# Shaping a minibinder for a Photobacterium GAF domain-containing protein

The target is a GAF domain-containing protein from Photobacterium, possibly a single domain of it.

Target sequence: MHTEYSESENVIRRLNEIAQLYDKGFDAQMNALIQLGLERFNLDIGILAQVEGDTYTIRHCICPEHMPLMPGNQFEFGMTYCAVTCESNGVVAVEHVGNSDILGSHPAYRHFGLESYIAIPIHVGGVTWGTLNFSSPAPYPRAFKDIDTDTLQLMASWIETELVRRMQENER

Starting binder: MKFRELRFRLANLDPSNPSVRIVERLLRFIYAGGDDDEVSEDFFEAIYSFLERNLSPEEFRRFR

Nothing here is measured: all structures and effects on binding are computed predictions.

## Helix 2 and the far end of helix 3

Problem: The binder takes lysine in place of Arg25, which contacts target Asp150 and Gln153, and methionine in place of Phe29, which touches target Glu4 and Ile147. What happens?

Solution: Predicted binding is stronger, and this variant becomes the parent sequence for subsequent changes. Lys25 keeps a salt bridge to Asp150, while Met29 meets target Tyr5, Asp146, Ile147 and Asp150. Flexible methionine may fit better, though neither change is tested alone.

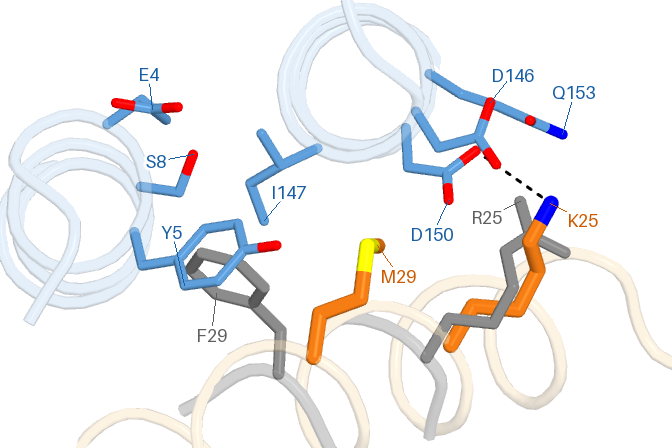
Lysine at 25 and methionine at 29 near target Ile147 and Asp150, with old side chains gray, new ones orange and target residues blue. These views use one predicted model apiece and draw its polar contacts as dashes; the description keeps to bonds found in a majority of the models.

Problem: What about arginine in place of Lys25, paired with target Asp150, and glutamine in place of Asn54, hydrogen-bonded to target Ser157 and Thr161?

Solution: The calculation favors this variant, and both changes carry forward. The partners stay the same, so contacts do not explain the gain.

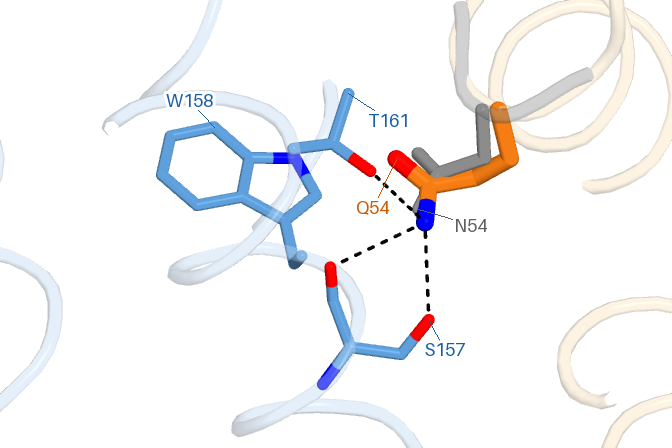
Glutamine in place of Asn54, near target Ser157 and Thr161.

Problem: Ile30 touches target Glu9, and Phe50 lies against target Leu15, Leu154 and Trp158. How does the binder fare with methionine in place of Ile30 and isoleucine in place of Phe50?

Solution: Predicted binding is essentially unchanged, so the parent sequence stays. In a shifted pose, Met30 retains Glu9, while Ile50 touches target Ile12 and Leu15 and makes a backbone hydrogen bond to Asn16. Gains and losses may cancel.

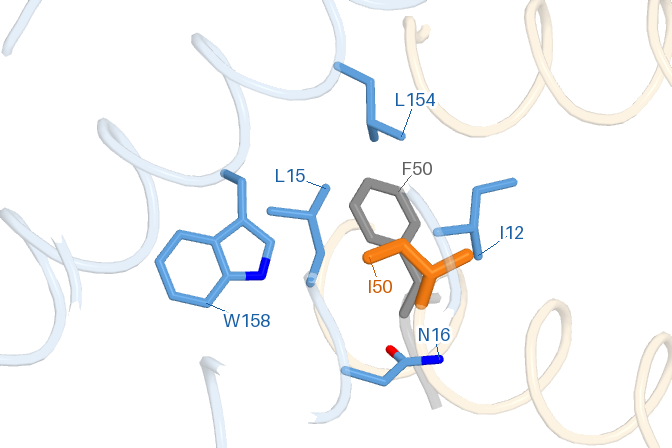
Isoleucine in place of Phe50, near target Ile12, Leu15 and Trp158.

Problem: What follows from isoleucine in place of Phe50, which touches target Leu15, Leu154 and Trp158, plus phenylalanine in place of Arg53, which contacts target Trp158 and Glu162?

Solution: The pair is disfavored and dropped. Ile50 meets target Ile12 and Asn16, and Phe53 spreads across target Trp158, Thr161, Glu162 and Arg165. That packing may not repay the lost salt bridge to Glu162.

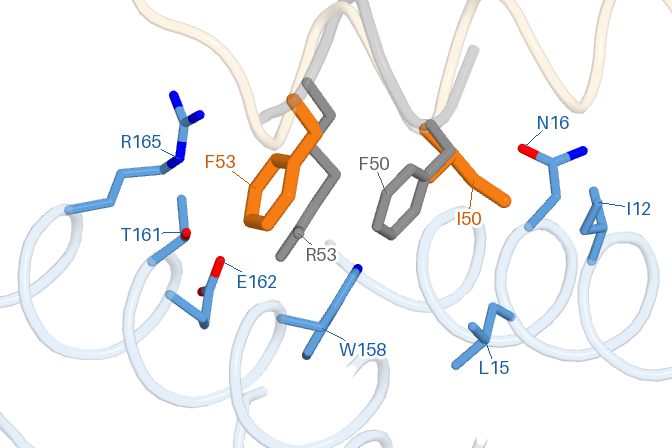
Isoleucine at 50 and phenylalanine at 53, near target Ile12, Trp158 and Glu162.

## The hydrophobic center

Problem: Suppose the binder has arginine in place of Leu26, which touches target Asp150 and Leu154, and valine in place of Ile47, which touches target Ile12. What results?

Solution: Predicted binding is much weaker, and neither change is kept. Arg26 gains polar bonds to target Ser8, Asp150 and Thr151, while Val47 only grazes Ile12. Burying a charge and loosening the packing could both be costly.

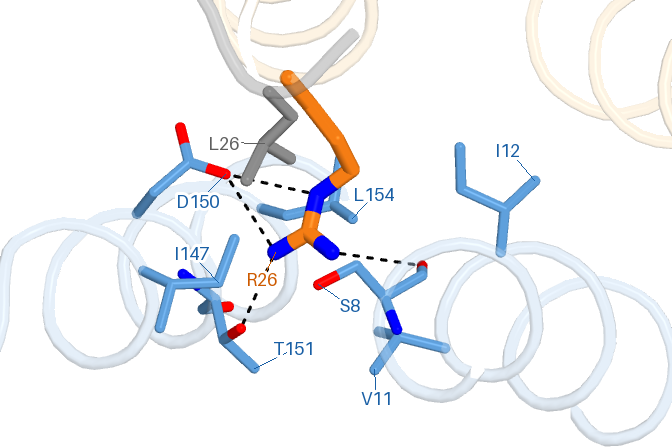
Arginine in place of Leu26, near target Ser8, Asp150 and Thr151.

Problem: Phe43 covers target Glu9, Ile12 and Arg13, while Ala46 contacts target Ile12, Arg13 and Asn16. What does valine in place of each do?

Solution: The calculation strongly disfavors it, and the parent sequence stands. The binder shifts, with Val43 retaining only Ile12 and Val46 meeting target Ile12 and Leu154. Valine may be too small at 43 or too bulky at 46.

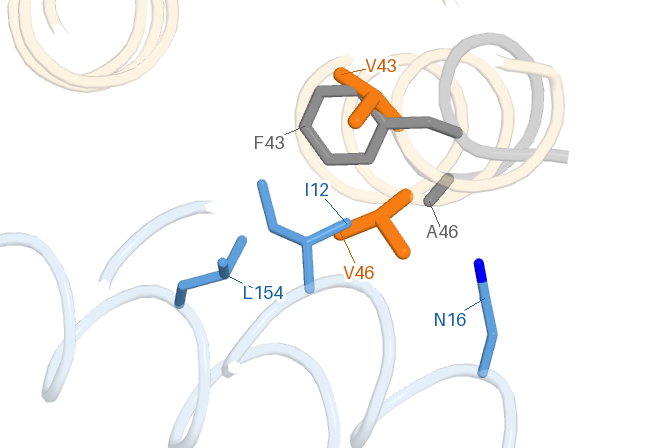
Valines at 43 and 46 near target Ile12 and Leu154, with the old binder overlaid on the new pose.

Problem: Consider alanine in place of Leu26, beside target Asp150 and Leu154, with methionine in place of Phe43, against target Glu9, Ile12 and Arg13. How does it compare?

Solution: Modelled binding weakens, so both changes are discarded. Met43 keeps the ring's partners, but Ala26 reaches only Leu154, suggesting poorer packing.

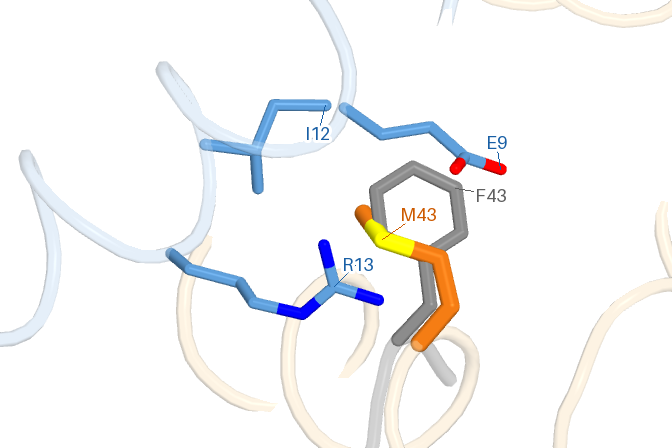
Methionine in place of Phe43, near target Glu9, Ile12 and Arg13.

## The polar rim

Problem: What comes of phenylalanine in place of Ile30, beside target Glu9, and lysine in place of Gln54, hydrogen-bonded to target Ser157 and Thr161?

Solution: This variant is heavily disfavored and set aside. It cannot be placed reliably on the target, so there are no contacts to explain why.

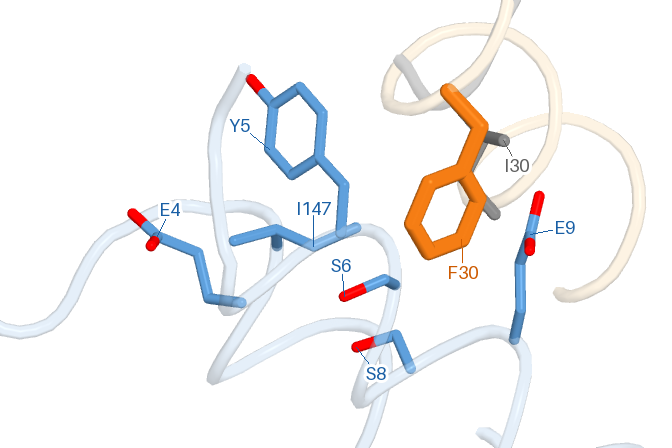
Phenylalanine in place of Ile30, overlaid on the parent sequence's pose near target Tyr5 and Glu9.

Problem: Arg25 and Asp42 form salt bridges with target Asp150 and Arg13, respectively. What happens with lysine in place of Arg25 and glutamine in place of Asp42?

Solution: Weaker predicted binding leaves the parent sequence in place. Lys25 keeps its bridge, but neutral Gln42 finds no lasting partner, making the lost charge pair the likelier cause.

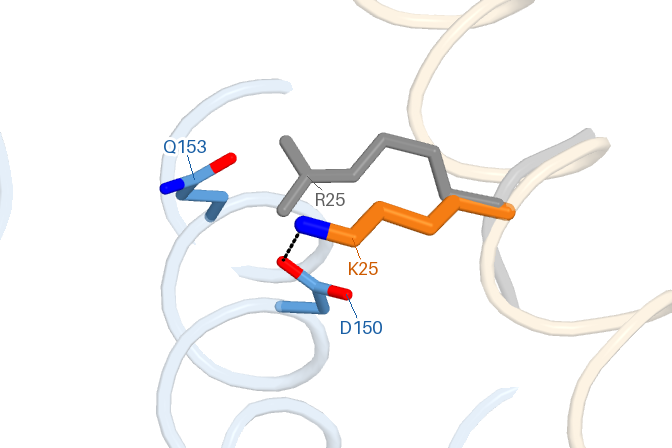
Lysine in place of Arg25, near target Asp150 and Gln153.

Problem: Phe43 rests on target Glu9, Ile12 and Arg13, and Arg53 contacts target Trp158 and Glu162. What about leucine in place of both?

Solution: Computed binding is far weaker, and the pair is dropped. Leu43 misses Arg13, and Leu53 merely brushes target Ala19, Trp158 and Thr161. Losing the ring and the Glu162 bridge probably outweighs any relief of repulsion from nearby target Arg165.

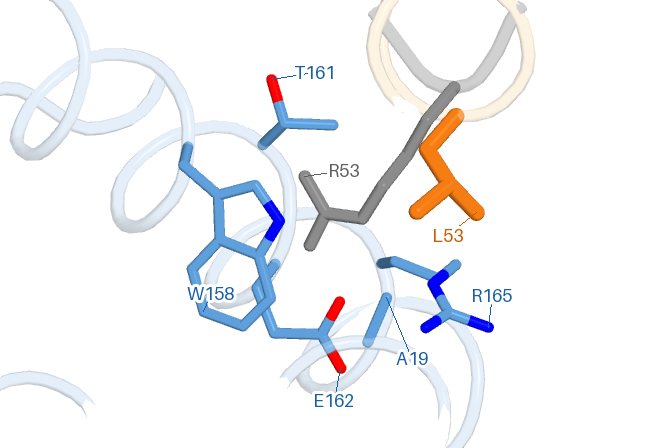
Leucine in place of Arg53, near target Trp158, Glu162 and Arg165.

## Helix 2 and its surroundings

Problem: How does the binder fare with threonine in place of Ile22, touching target Asp150, Gln153 and Leu154, and isoleucine in place of Phe50, touching target Leu15, Leu154 and Trp158?

Solution: Predicted binding strengthens, giving a new parent sequence. Thr22 retains Gln153 and Leu154, while Ile50 meets target Ile12, Leu15 and Leu154. Ile50 misses Leu154 in the earlier variants, so its fit may depend on the accompanying change.

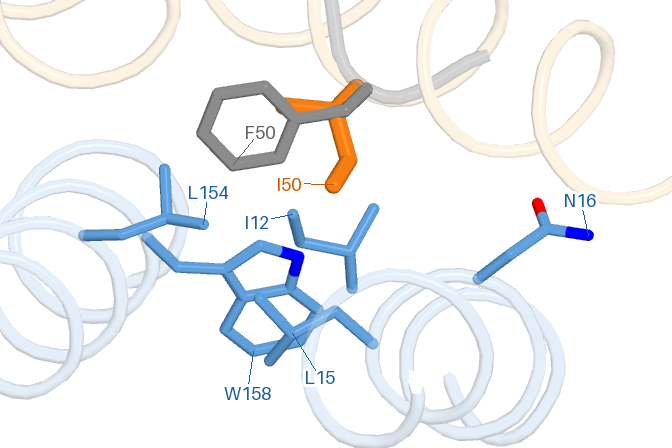
Isoleucine in place of Phe50, near target Ile12, Leu15 and Leu154.

Problem: What follows from valine in place of Leu27, which lacks a stable target contact, and methionine in place of Ile30, beside target Glu9?

Solution: The variant is strongly disfavored and is not kept. Neither position changes partners, but binder Met29, Ile47 and Ile50 lose contact with target Asp150, Ile12 and Leu154, respectively. The helices may settle less snugly.

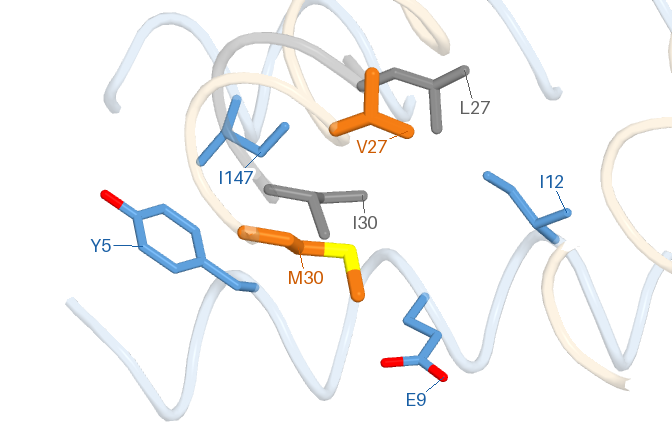
Valine at 27 and methionine at 30, with target Glu9 and Ile12.

Problem: Neither Arg7, on helix 1, nor Leu27 consistently touches the target. What do leucine in place of Arg7 and valine in place of Leu27 do?

Solution: They weaken predicted binding and are discarded. Neither new residue engages the target, so contacts explain little. An effect on the binder's fold is possible, since valine suits helices less well than leucine.

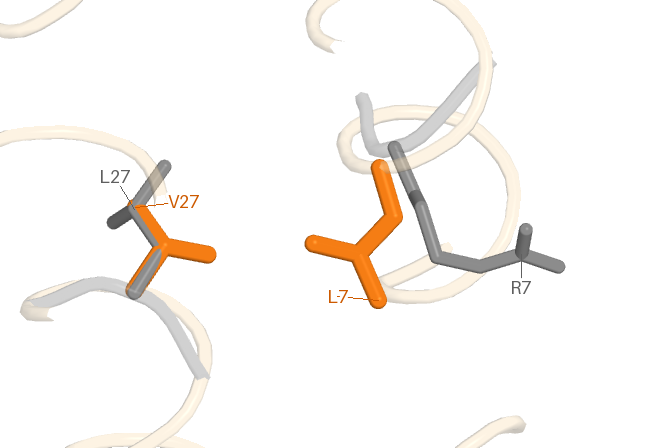
Leucine at 7 and valine at 27, with no target residue near enough to draw.

Problem: Take methionine in place of Ile30, beside target Glu9, and asparagine in place of Ser49, which grazes target Asn16. What results?

Solution: The calculation disfavors the pair, and the parent sequence remains. Met30 adds target Ser8 and Ile12, and Asn49 hydrogen-bonds to Asn16, while binder Leu26 loses target Thr151. These contacts offer no clear explanation.

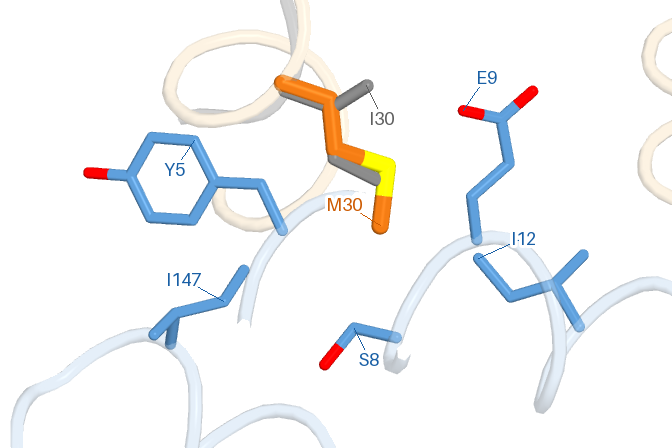
Methionine in place of Ile30, near target Ser8, Glu9 and Ile12.

Problem: What if methionine in place of Ile30, beside target Glu9, comes with leucine in place of Arg64, a terminal residue without a lasting target partner?

Solution: Predicted binding is much weaker, so neither carries forward. Met30 touches only Glu9, Leu64 stays unengaged, and binder Ser40 loses its hydrogen bond to target Arg13. The effect may be indirect.

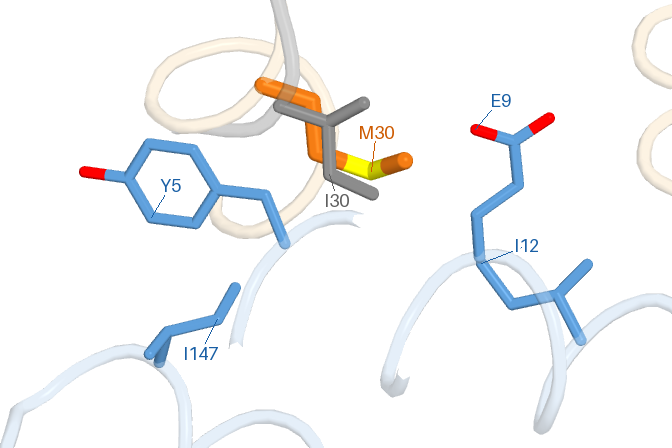
Methionine in place of Ile30, near target Tyr5 and Glu9.

Problem: What happens with phenylalanine in place of Ile30, beside target Glu9, and threonine in place of Phe43, which covers target Glu9, Ile12 and Arg13?

Solution: Expected binding weakens greatly, and the variant is dropped. Phe30 adds target Tyr5, Ser8, Ile12 and Ile147. Thr43 hydrogen-bonds to Glu9 and Arg13 but leaves Ile12, and binder Ser40 and Asp42 release Arg13. Those losses may outweigh the new contacts.

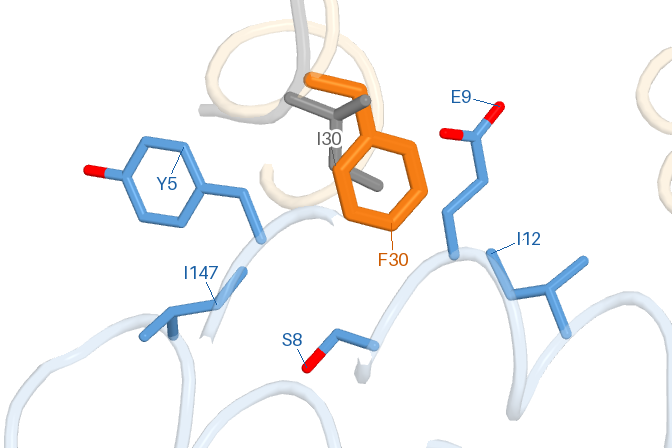
Phenylalanine in place of Ile30, near target Tyr5, Ile12 and Ile147.

## The whole interface

The best design has threonine in place of Ile22, methionine in place of Phe29, isoleucine in place of Phe50 and glutamine in place of Asn54. Its interface is confidently modelled, and its predicted binding is far stronger than the starting binder's.

Final sequence: MKFRELRFRLANLDPSNPSVRTVERLLRMIYAGGDDDEVSEDFFEAIYSILERQLSPEEFRRFR

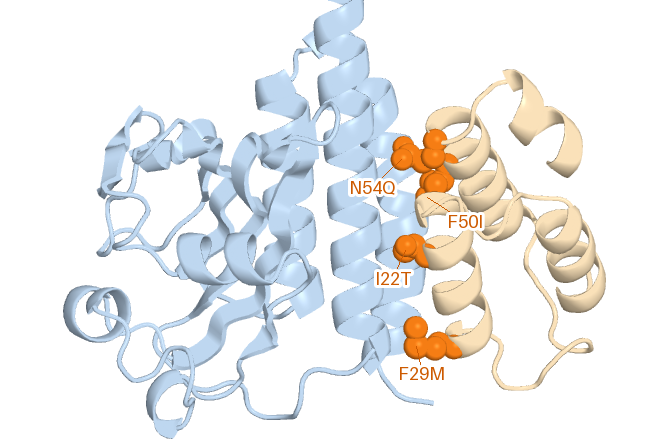
The final complex, with the target pale blue, the binder pale orange and changed side chains as orange spheres.

The predictions favor a nonpolar center, with binder Leu26, Phe43, a small Ala46, Ile47 and Ile50 covering target Ile12, Leu15 and Leu154. Beside it, compact Thr22 meets target Gln153 and Leu154, and flexible Met29 lies against target Ile147.

At the rim they favor complementary partners: binder Arg25 with target Asp150, binder Asp42 with target Arg13, and binder Arg53 with target Glu162. Binder Gln54 supplies hydrogen bonds to target Ser157 and Thr161.

The calculation disfavors variants that replace Leu26 or the Phe43 ring, neutralize Asp42 or Arg53, or put valine in place of Leu27. No variant with methionine or phenylalanine in place of Ile30 is favored. Because all changes come in pairs, each single-position preference remains an inference.